Designing a nanobody against a minor tail protein

The surface this nanobody covered on its target, a minor tail protein, centered on a β-strand with backbone groups free to pair with another strand. A phenylalanine and an arginine projected from that strand, and beside it lay a helix offering both hydrophobic side chains and positive charges. Another stretch of strand and loop, bearing a further arginine, completed the site.

Every structure and effect on binding described here is a computer model's plausible estimate, and none was measured.

Target sequence: MALDGGPQLHVRERVFLRVNVFSDTPDRAMSLARRVEAVLADGVDGDPVVFCRRSTGPDLLVDGARFDVYSLFELICRPVESE

Starting nanobody: QVQLVESGGGLVQPGGSLRLSCAASGSISDSKLMGWYRQAPGKQRELVAHIPSSGRTGYADSVKGRFTISRDNAKNTVYLQMNSLKPEDTAVYYCNEQAYYEIDGGLITISADNSWGQGTQVTVSS

The two are predicted to dock like this:
Amino acid sequence: MALDGGPQLHVRERVFLRVNVFSDTPDRAMSLARRVEAVLADGVDGDPVVFCRRSTGPDLLVDGARFDVYSLFELICRPVESE
Amino acid sequence: QVQLVESGGGLVQPGGSLRLSCAASGSISDSKLMGWYRQAPGKQRELVAHIPSSGRTGYADSVKGRFTISRDNAKNTVYLQMNSLKPEDTAVYYCNEQAYYEIDGGLITISADNSWGQGTQVTVSS
């Protein structure tokens, strides 16, 4: 009885994406930040992105007269393979 | 992958000036928002200034009127001219590159938060 070697382990890559949205109004900044999140979530189709969640935010920050909505997304991706 | 190397830091007295440089190994001309960030001991990293490929610079309130960001796309280099330096400006300064998009009057920047370089130390001490 011949058994194969141990299981093949696929190493997934974990990537964090920092996304900042700057605008002169807080509503526009937050609206754009939510649209970015929706686009990222919609792109989770298993190739190459198998997982996406927001790990931080969306946080509305005020820096002078500028509004900044910060989000941090954790993505788990299939590794890029050579042929 | 673009490699960025910061330089130009040093020790300076209050009221002094320094010019930081950020040399990029690849093109920074199209759809790249270049920025300077700083991190003081015990503080979070904060945006200091940014400059898109074609347009308006942005500055943190604490540096407006004292710092000027500029870029030379032909040399793939970004500069930060720092005048009227204060002890509060003491920090490690990092250059960063982000993709950016302008949509509905907003500016969206995206970067992978995998690592930062060593940066360049600026110390303002009397």

Residues are numbered sequentially along each chain, without an antibody numbering scheme. In the starting model, the binder's CDR3 ran alongside the target strand, with L107, T109, S111 and D113 making backbone hydrogen bonds to target F22, N20, R18 and F16, respectively. Binder I108 rested against target V21 and V36, and binder D104 formed a salt bridge with target R35. Outside CDR3, binder L47 and H50 lay against target F22, and W116 against target R18.

All mutations were in the binder. Each variant was made from, and compared with, the best design up to that point, called the baseline.

1. G58→D + A112→N was predicted to be beneficial. In CDR2, G58 had only grazed target R66, whereas the aspartate lay against that arginine and formed a salt bridge with it. In CDR3, the asparagine at 112 stayed at the fringe of target V15, F16 and L17, much as the alanine had. The new charge pair was the more visible explanation, although the mutations arrived together and their shares could not be separated. Both were carried into the baseline.

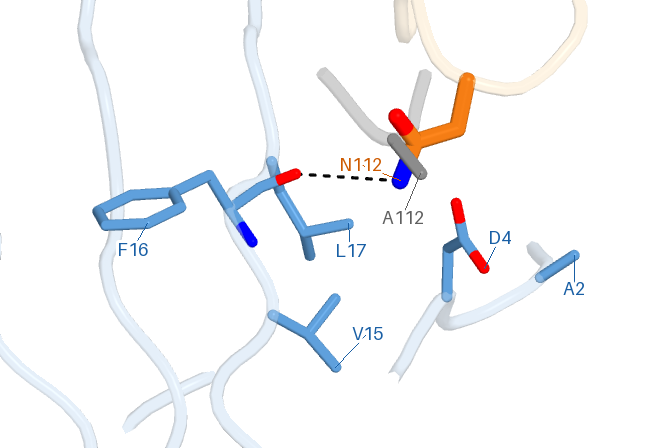
The A112→N site with target V15, F16 and L17, colored as in all close-ups with the old side chain gray, the new one orange and target residues blue. Each close-up shows one of several predicted models, with close polar atoms joined by dashes; only those that persist from model to model count as bonds in the text.

2. With G105→E, predicted binding was essentially unchanged. This CDR3 glycine had brushed target F22, S23, R28 and R66, and the glutamate reached out to form a salt bridge with R28 on the helix. An exposed charge pair may gain little more than it costs to strip water from the two groups and hold their flexible side chains still. The baseline kept its glycine.

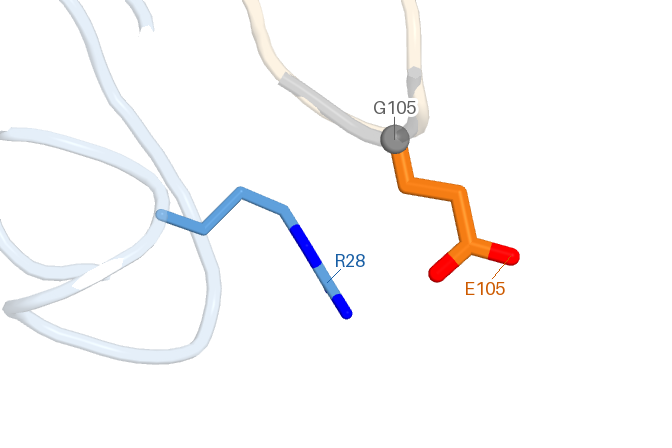
The G105→E site with target R28.

3. D58→N was predicted to be neutral. Asparagine is close to aspartate in shape but has no charge, and it kept no lasting contact with the target. The salt bridge to target R66 disappeared, as did the contact between binder R56 and that arginine. That this made so little difference suggested that the salt bridge alone did not account for the gain in variant 1. D58 stayed in the baseline.

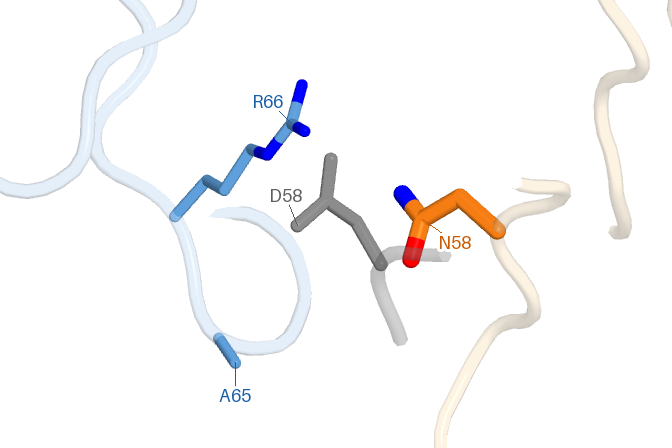
The D58→N site with target A65 and R66.

4. T109→L left the modelled interaction about as strong as before. Position 109 sat in the paired stretch of CDR3, and leucine preserved its backbone hydrogen bonding to target N20 while adding side-chain contact with N20 and F22. The site could evidently accommodate a somewhat larger aliphatic group, but the extra contact brought no clear benefit. Threonine was retained.

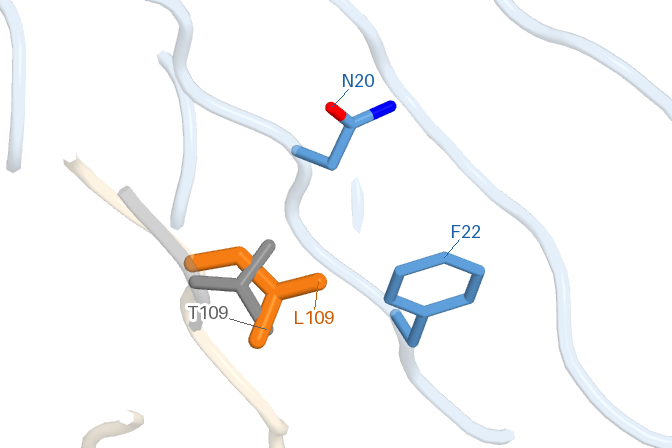
The T109→L site with target N20 and F22.

5. Predicted affinity decreased with D58→E + G106→R. Previously, D58 had paired with target R66, and G106 in CDR3 had lightly touched target F22, S23 and L32. The variant could not be placed reliably on the target, so its new contacts were unknown. Glutamate keeps the charge but moves it farther out, while arginine replaces a flexible glycine with a long, positive side chain near an arginine-rich surface. The latter seemed the more disruptive change, but neither was tested alone, and neither was kept.

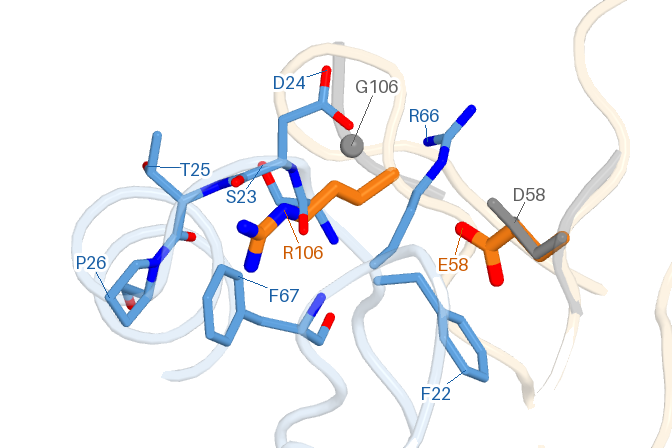
D58→E + G106→R laid onto the baseline's pose, with target residues including F22, S23, D24 and R66.

6. I108→P was predicted to be strongly deleterious. The isoleucine had bridged target V21 on the strand and V36 on the helix, and with proline the model found no dependable binding arrangement. Proline has less hydrophobic reach, lacks a backbone NH and bends the chain away from regular strand geometry. It probably compromised both the side-chain fit and the pairing of the residues on either side. I108 remained.

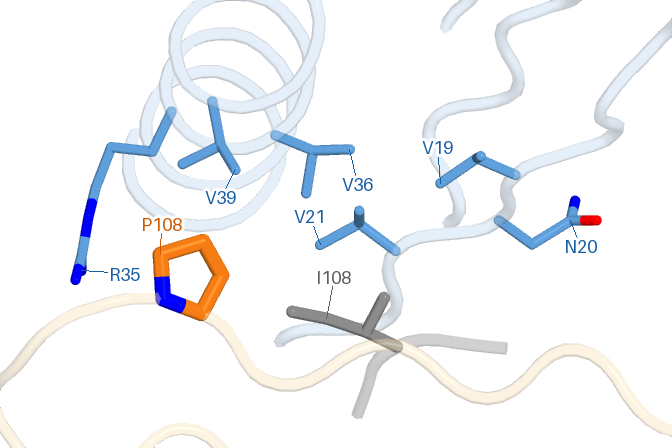
I108→P laid onto the baseline's pose, with target residues including V19, V21, R35 and V36.

7. Y101→L + I103→L improved predicted binding. Both positions were in CDR3, and 101 had no persistent target contact with either side chain. At 103, isoleucine had only skimmed target L32 and R35, whereas leucine settled against L32, perhaps because branching farther from the backbone suited the helix surface. Elsewhere, the backbone of binder Y59 gained a hydrogen bond to target R66. Binder R56 gave up a salt bridge with target D24 and its contact with R66, which also ended a close approach between positive charges. Any of these shifts could have contributed, and the two mutations entered the baseline together.

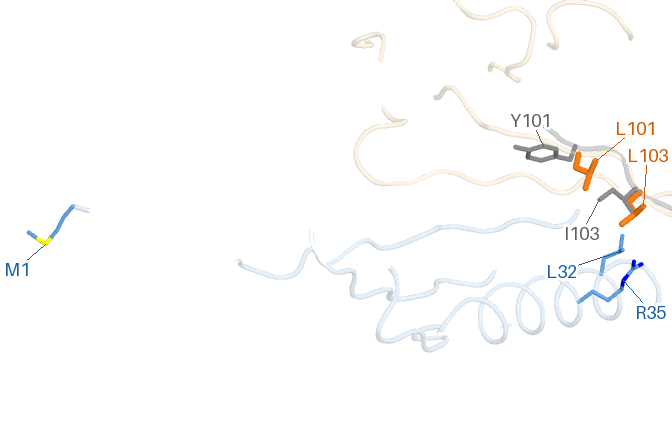
The I103→L and Y101→L sites with target M1, L32 and R35.

8. The modelled interaction became much weaker with T109→F. In this baseline, the threonine paired with the backbone of target N20 and also lay against F22. Phenylalanine left the binder without a well-defined position on the target. Since leucine had been tolerated on the previous baseline, hydrophobicity alone was an unlikely cause. More plausibly, the rigid ring was too bulky to fit beside target F22 while the strands stayed paired. The mutation was dropped.

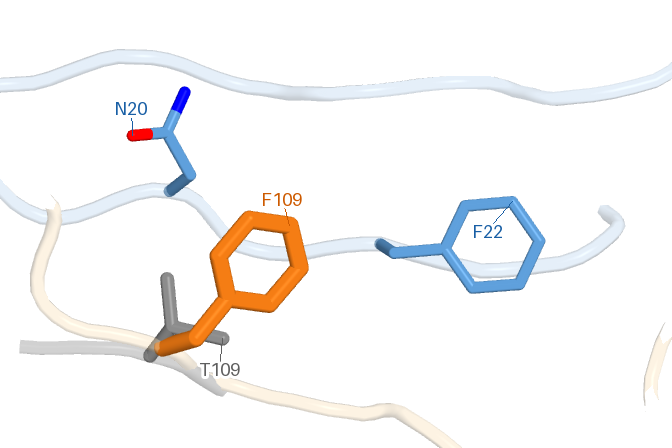
The T109→F site with target N20 and F22.

9. I110→E + D113→Q reduced predicted binding. In CDR3, I110 had been in slight contact with target R18 and V19, and the glutamate lay against L17 and hydrogen-bonded to the backbone of R18. D113 had by now lost its steady hold on the target, and glutamine established none. Binder L103 gained contact with target R35, and N112 gained a hydrogen bond to the backbone of target F16. However, binder L47 left target F22, and the backbone hydrogen bonds from binder Y59 to target R66 and from binder D61 to target D63 disappeared. A charge in hydrophobic surroundings may have shifted the binder, gaining local contacts at the expense of distant ones, though the effect of D113→Q could not be excluded. Neither mutation was adopted.

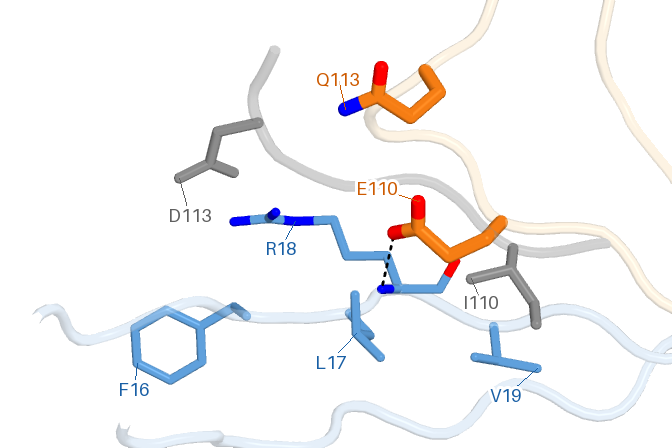
The I110→E and D113→Q sites with target F16, L17, R18 and V19.

10. T109→P caused a large decrease in predicted affinity. Threonine had contacted target F22 and paired with N20, but the proline variant had no trustworthy modelled placement. Proline cannot donate a backbone hydrogen bond, so it probably interrupted the pairing in the middle of the strand. The baseline was left as it was.

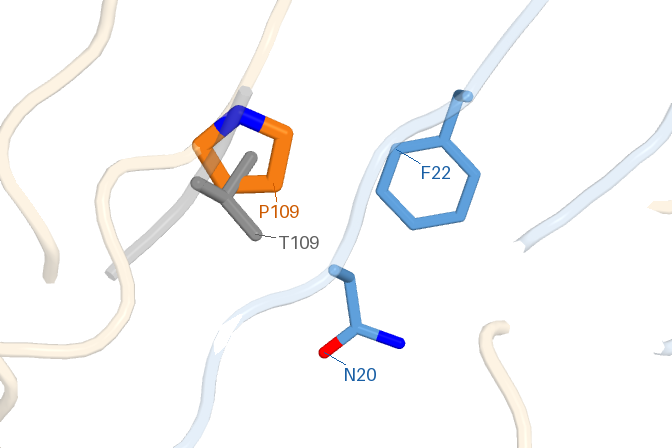
T109→P laid onto the baseline's pose, with target N20 and F22.

11. For D58→W + L107→Q, the modelled interaction got weaker. Tryptophan lay against target R66 in place of the aspartate's salt bridge. In CDR3, glutamine kept the leucine's backbone pairing and side-chain contact with target F22, and added a hydrogen bond to R66. Yet binder L47 again lost F22, and binder Y59 and D61 lost their backbone hydrogen bonds to the target. Because removing the charge at 58 had been neutral earlier, the bulk of tryptophan or a polar group beside the F22 ring seemed the likelier cause. Both mutations were discarded.

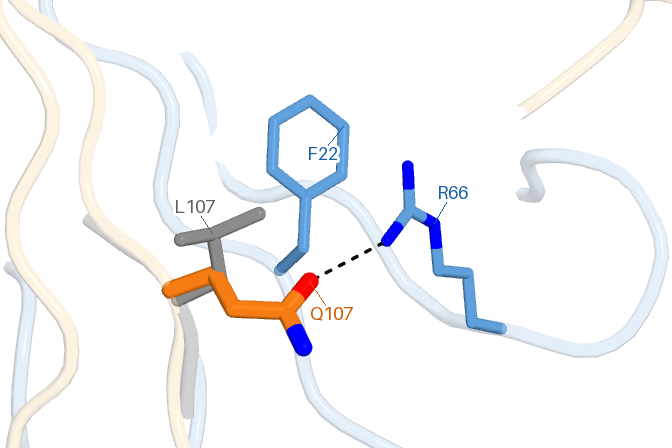
The L107→Q site with target F22 and R66.

12. D104→N + T109→I was predicted to be highly deleterious. D104 had tied CDR3 to the target helix through a salt bridge with R35 and a backbone hydrogen bond to R28. Asparagine made neither, and only brushed R28, L32 and R35. Isoleucine at 109 kept the threonine's contacts with target N20 and F22, while the same contacts of binder L47, Y59 and D61 vanished as in variant 11. The lost helix attachment was the clearest suspect, although isoleucine might also have nudged the binder out of position. The pair was not kept.

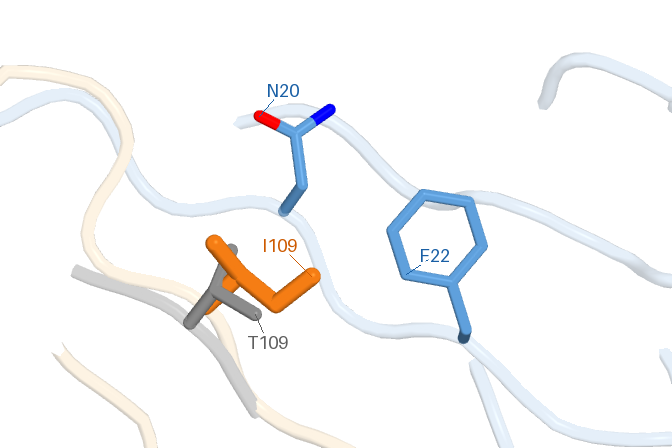
The T109→I site with target N20 and F22.

13. Predicted binding was greatly reduced by I108→L + T109→E. The original residues had contacted target V21 and V36, and N20 and F22, respectively, and after the change the model could not settle on a complex. Isoleucine and threonine both branch next to the backbone, which favors an extended strand. Replacing both may have loosened that strand, while also altering the fit against the valines and putting a charge beside target F22. Which mutation mattered more remained open, and the baseline kept both original residues.

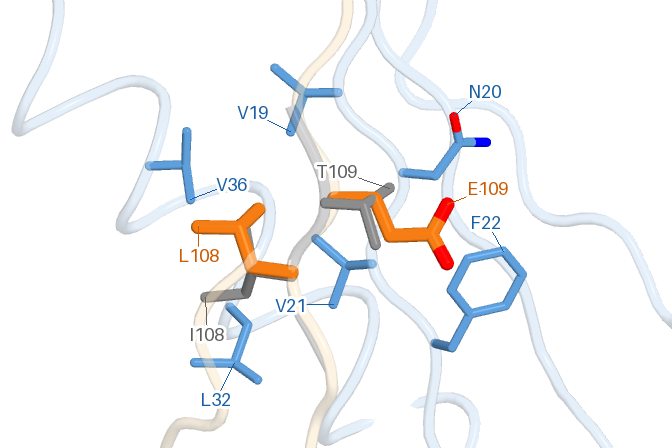
The I108→L and T109→E sites with target residues including N20, V21, F22 and V36.

14. With D58→G + N112→A, which undid the mutations of variant 1, predicted affinity fell sharply. Glycine lost the salt bridge to target R66 and made no stable contact. Alanine grazed target V15, F16 and L17, where asparagine had grazed only F16. Binder R56 again came close to the like-charged target R66, and the backbone hydrogen bonds of binder Y59 and D61 were lost. Given the neutral result for D58→N, a side chain at 58 may have helped to organize this region regardless of charge, or N112 may have mattered in a way its contacts did not reveal. D58 and N112 stayed.

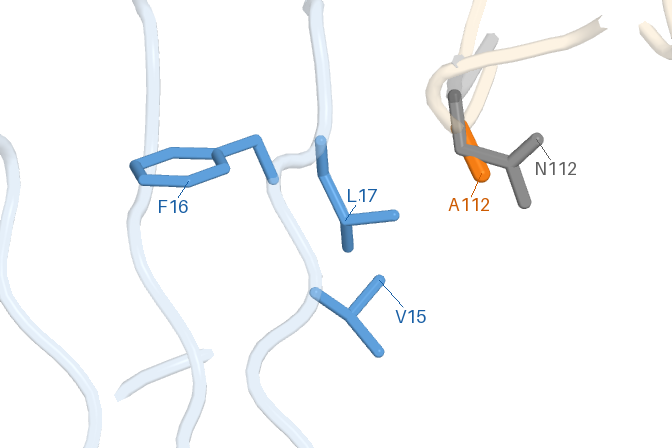
The N112→A site with target V15, F16 and L17.

15. P52→F made the modelled interaction much stronger. Neither proline nor phenylalanine at this CDR2 position made a sustained contact with the target. The changes appeared in the framework, where binder Y37 came against target F22, W116 returned to target R18, and D61 exchanged contact with target G64 for contact with R66. The phenylalanine may have reshaped CDR2 or supported CDR3 from within the binder, but the contacts did not establish a mechanism. This variant became the baseline.

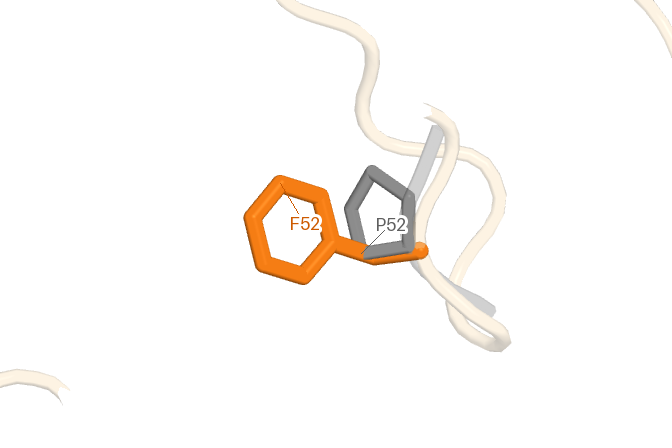
The P52→F site, with no target residue close enough to be drawn.

16. D104→Y + T109→Y produced a steep drop in predicted binding. D104 had held target R28 and R35, and T109 had engaged N20 and F22, but the double tyrosine variant yielded no reliable bound structure. It removed the acidic partner of R35 and placed an aromatic ring where phenylalanine had already been poorly tolerated. Either might have been enough, and neither mutation was carried forward.

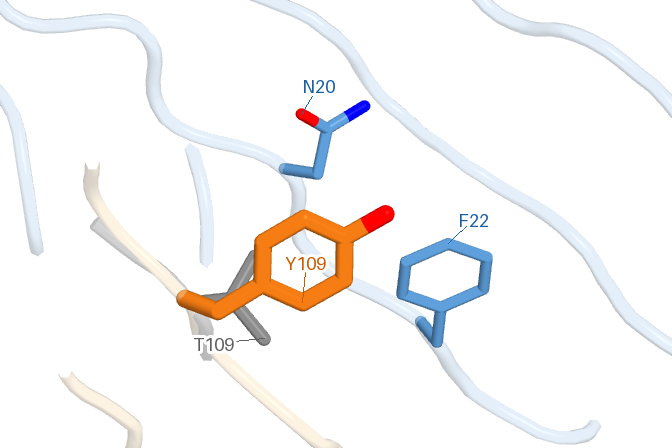
The T109→Y site with target N20 and F22.

17. L107→I + S111→T was predicted to be deleterious. Both CDR3 positions kept their backbone pairing, 107 with target F22 and 111 with target R18, and isoleucine still lay against the F22 ring. The contacts therefore did not explain the decline. Each mutation added a branch next to the backbone, which could have subtly crowded the paired strands. The baseline kept L107 and S111.

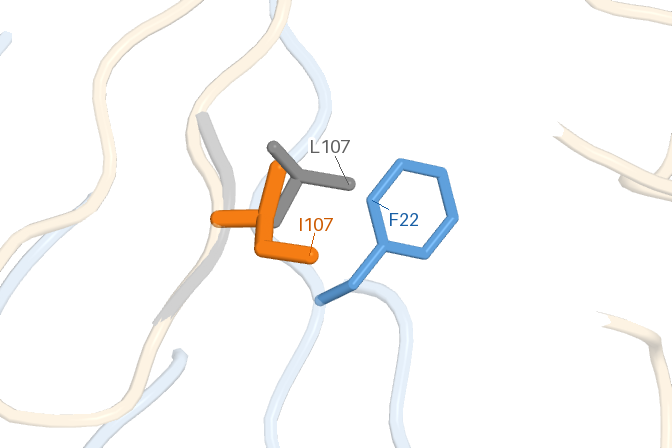
The L107→I site with target F22.

The best design overall was variant 15, which carried P52→F + G58→D + Y101→L + I103→L + A112→N. Its predicted binding was far better than that of the starting nanobody, and its interface was modelled with confidence.

Final sequence: QVQLVESGGGLVQPGGSLRLSCAASGSISDSKLMGWYRQAPGKQRELVAHIFSSGRTDYADSVKGRFTISRDNAKNTVYLQMNSLKPEDTAVYYCNEQAYLELDGGLITISNDNSWGQGTQVTVSS

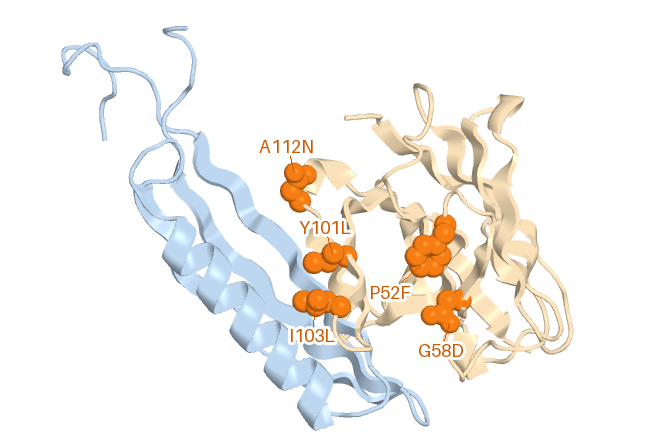
The whole final complex, with the target pale blue, the binder pale orange and the side chains that differ from the start shown as orange spheres.

For this target, the predictions favored above all an unbroken CDR3 strand, with binder L107, T109 and S111 paired to the backbone of target F22, N20 and R18. Hydrophobic side chains filled in along it, with I108 against target V21 and V36, and I110 against target L17. Position 109 suited threonine and tolerated leucine, while aromatic rings there, and proline at 108 or 109, were strongly disfavored. Target F22 was surrounded by binder Y37, L47, H50, L107 and T109, and binder W116 covered target R18.

On the helix, the favored combination was leucine at binder 103 against target L32 and aspartate at 104 against target R35. Near target R66, it was a compact polar residue at 58, aspartate or asparagine, with backbone hydrogen bonds from binder Y59 to R66 and from D61 to target D63. Phenylalanine at 52 was strongly favored despite having no steady target contact.

Evidence from paired mutations was less certain, but argued against arginine at 106, glutamate at 109 or 110, and replacing D104, L107 or I108. An added salt bridge or hydrogen bond did not by itself raise predicted affinity. The predictions favored designs that held the strand, the helix and the region around target R66 at the same time.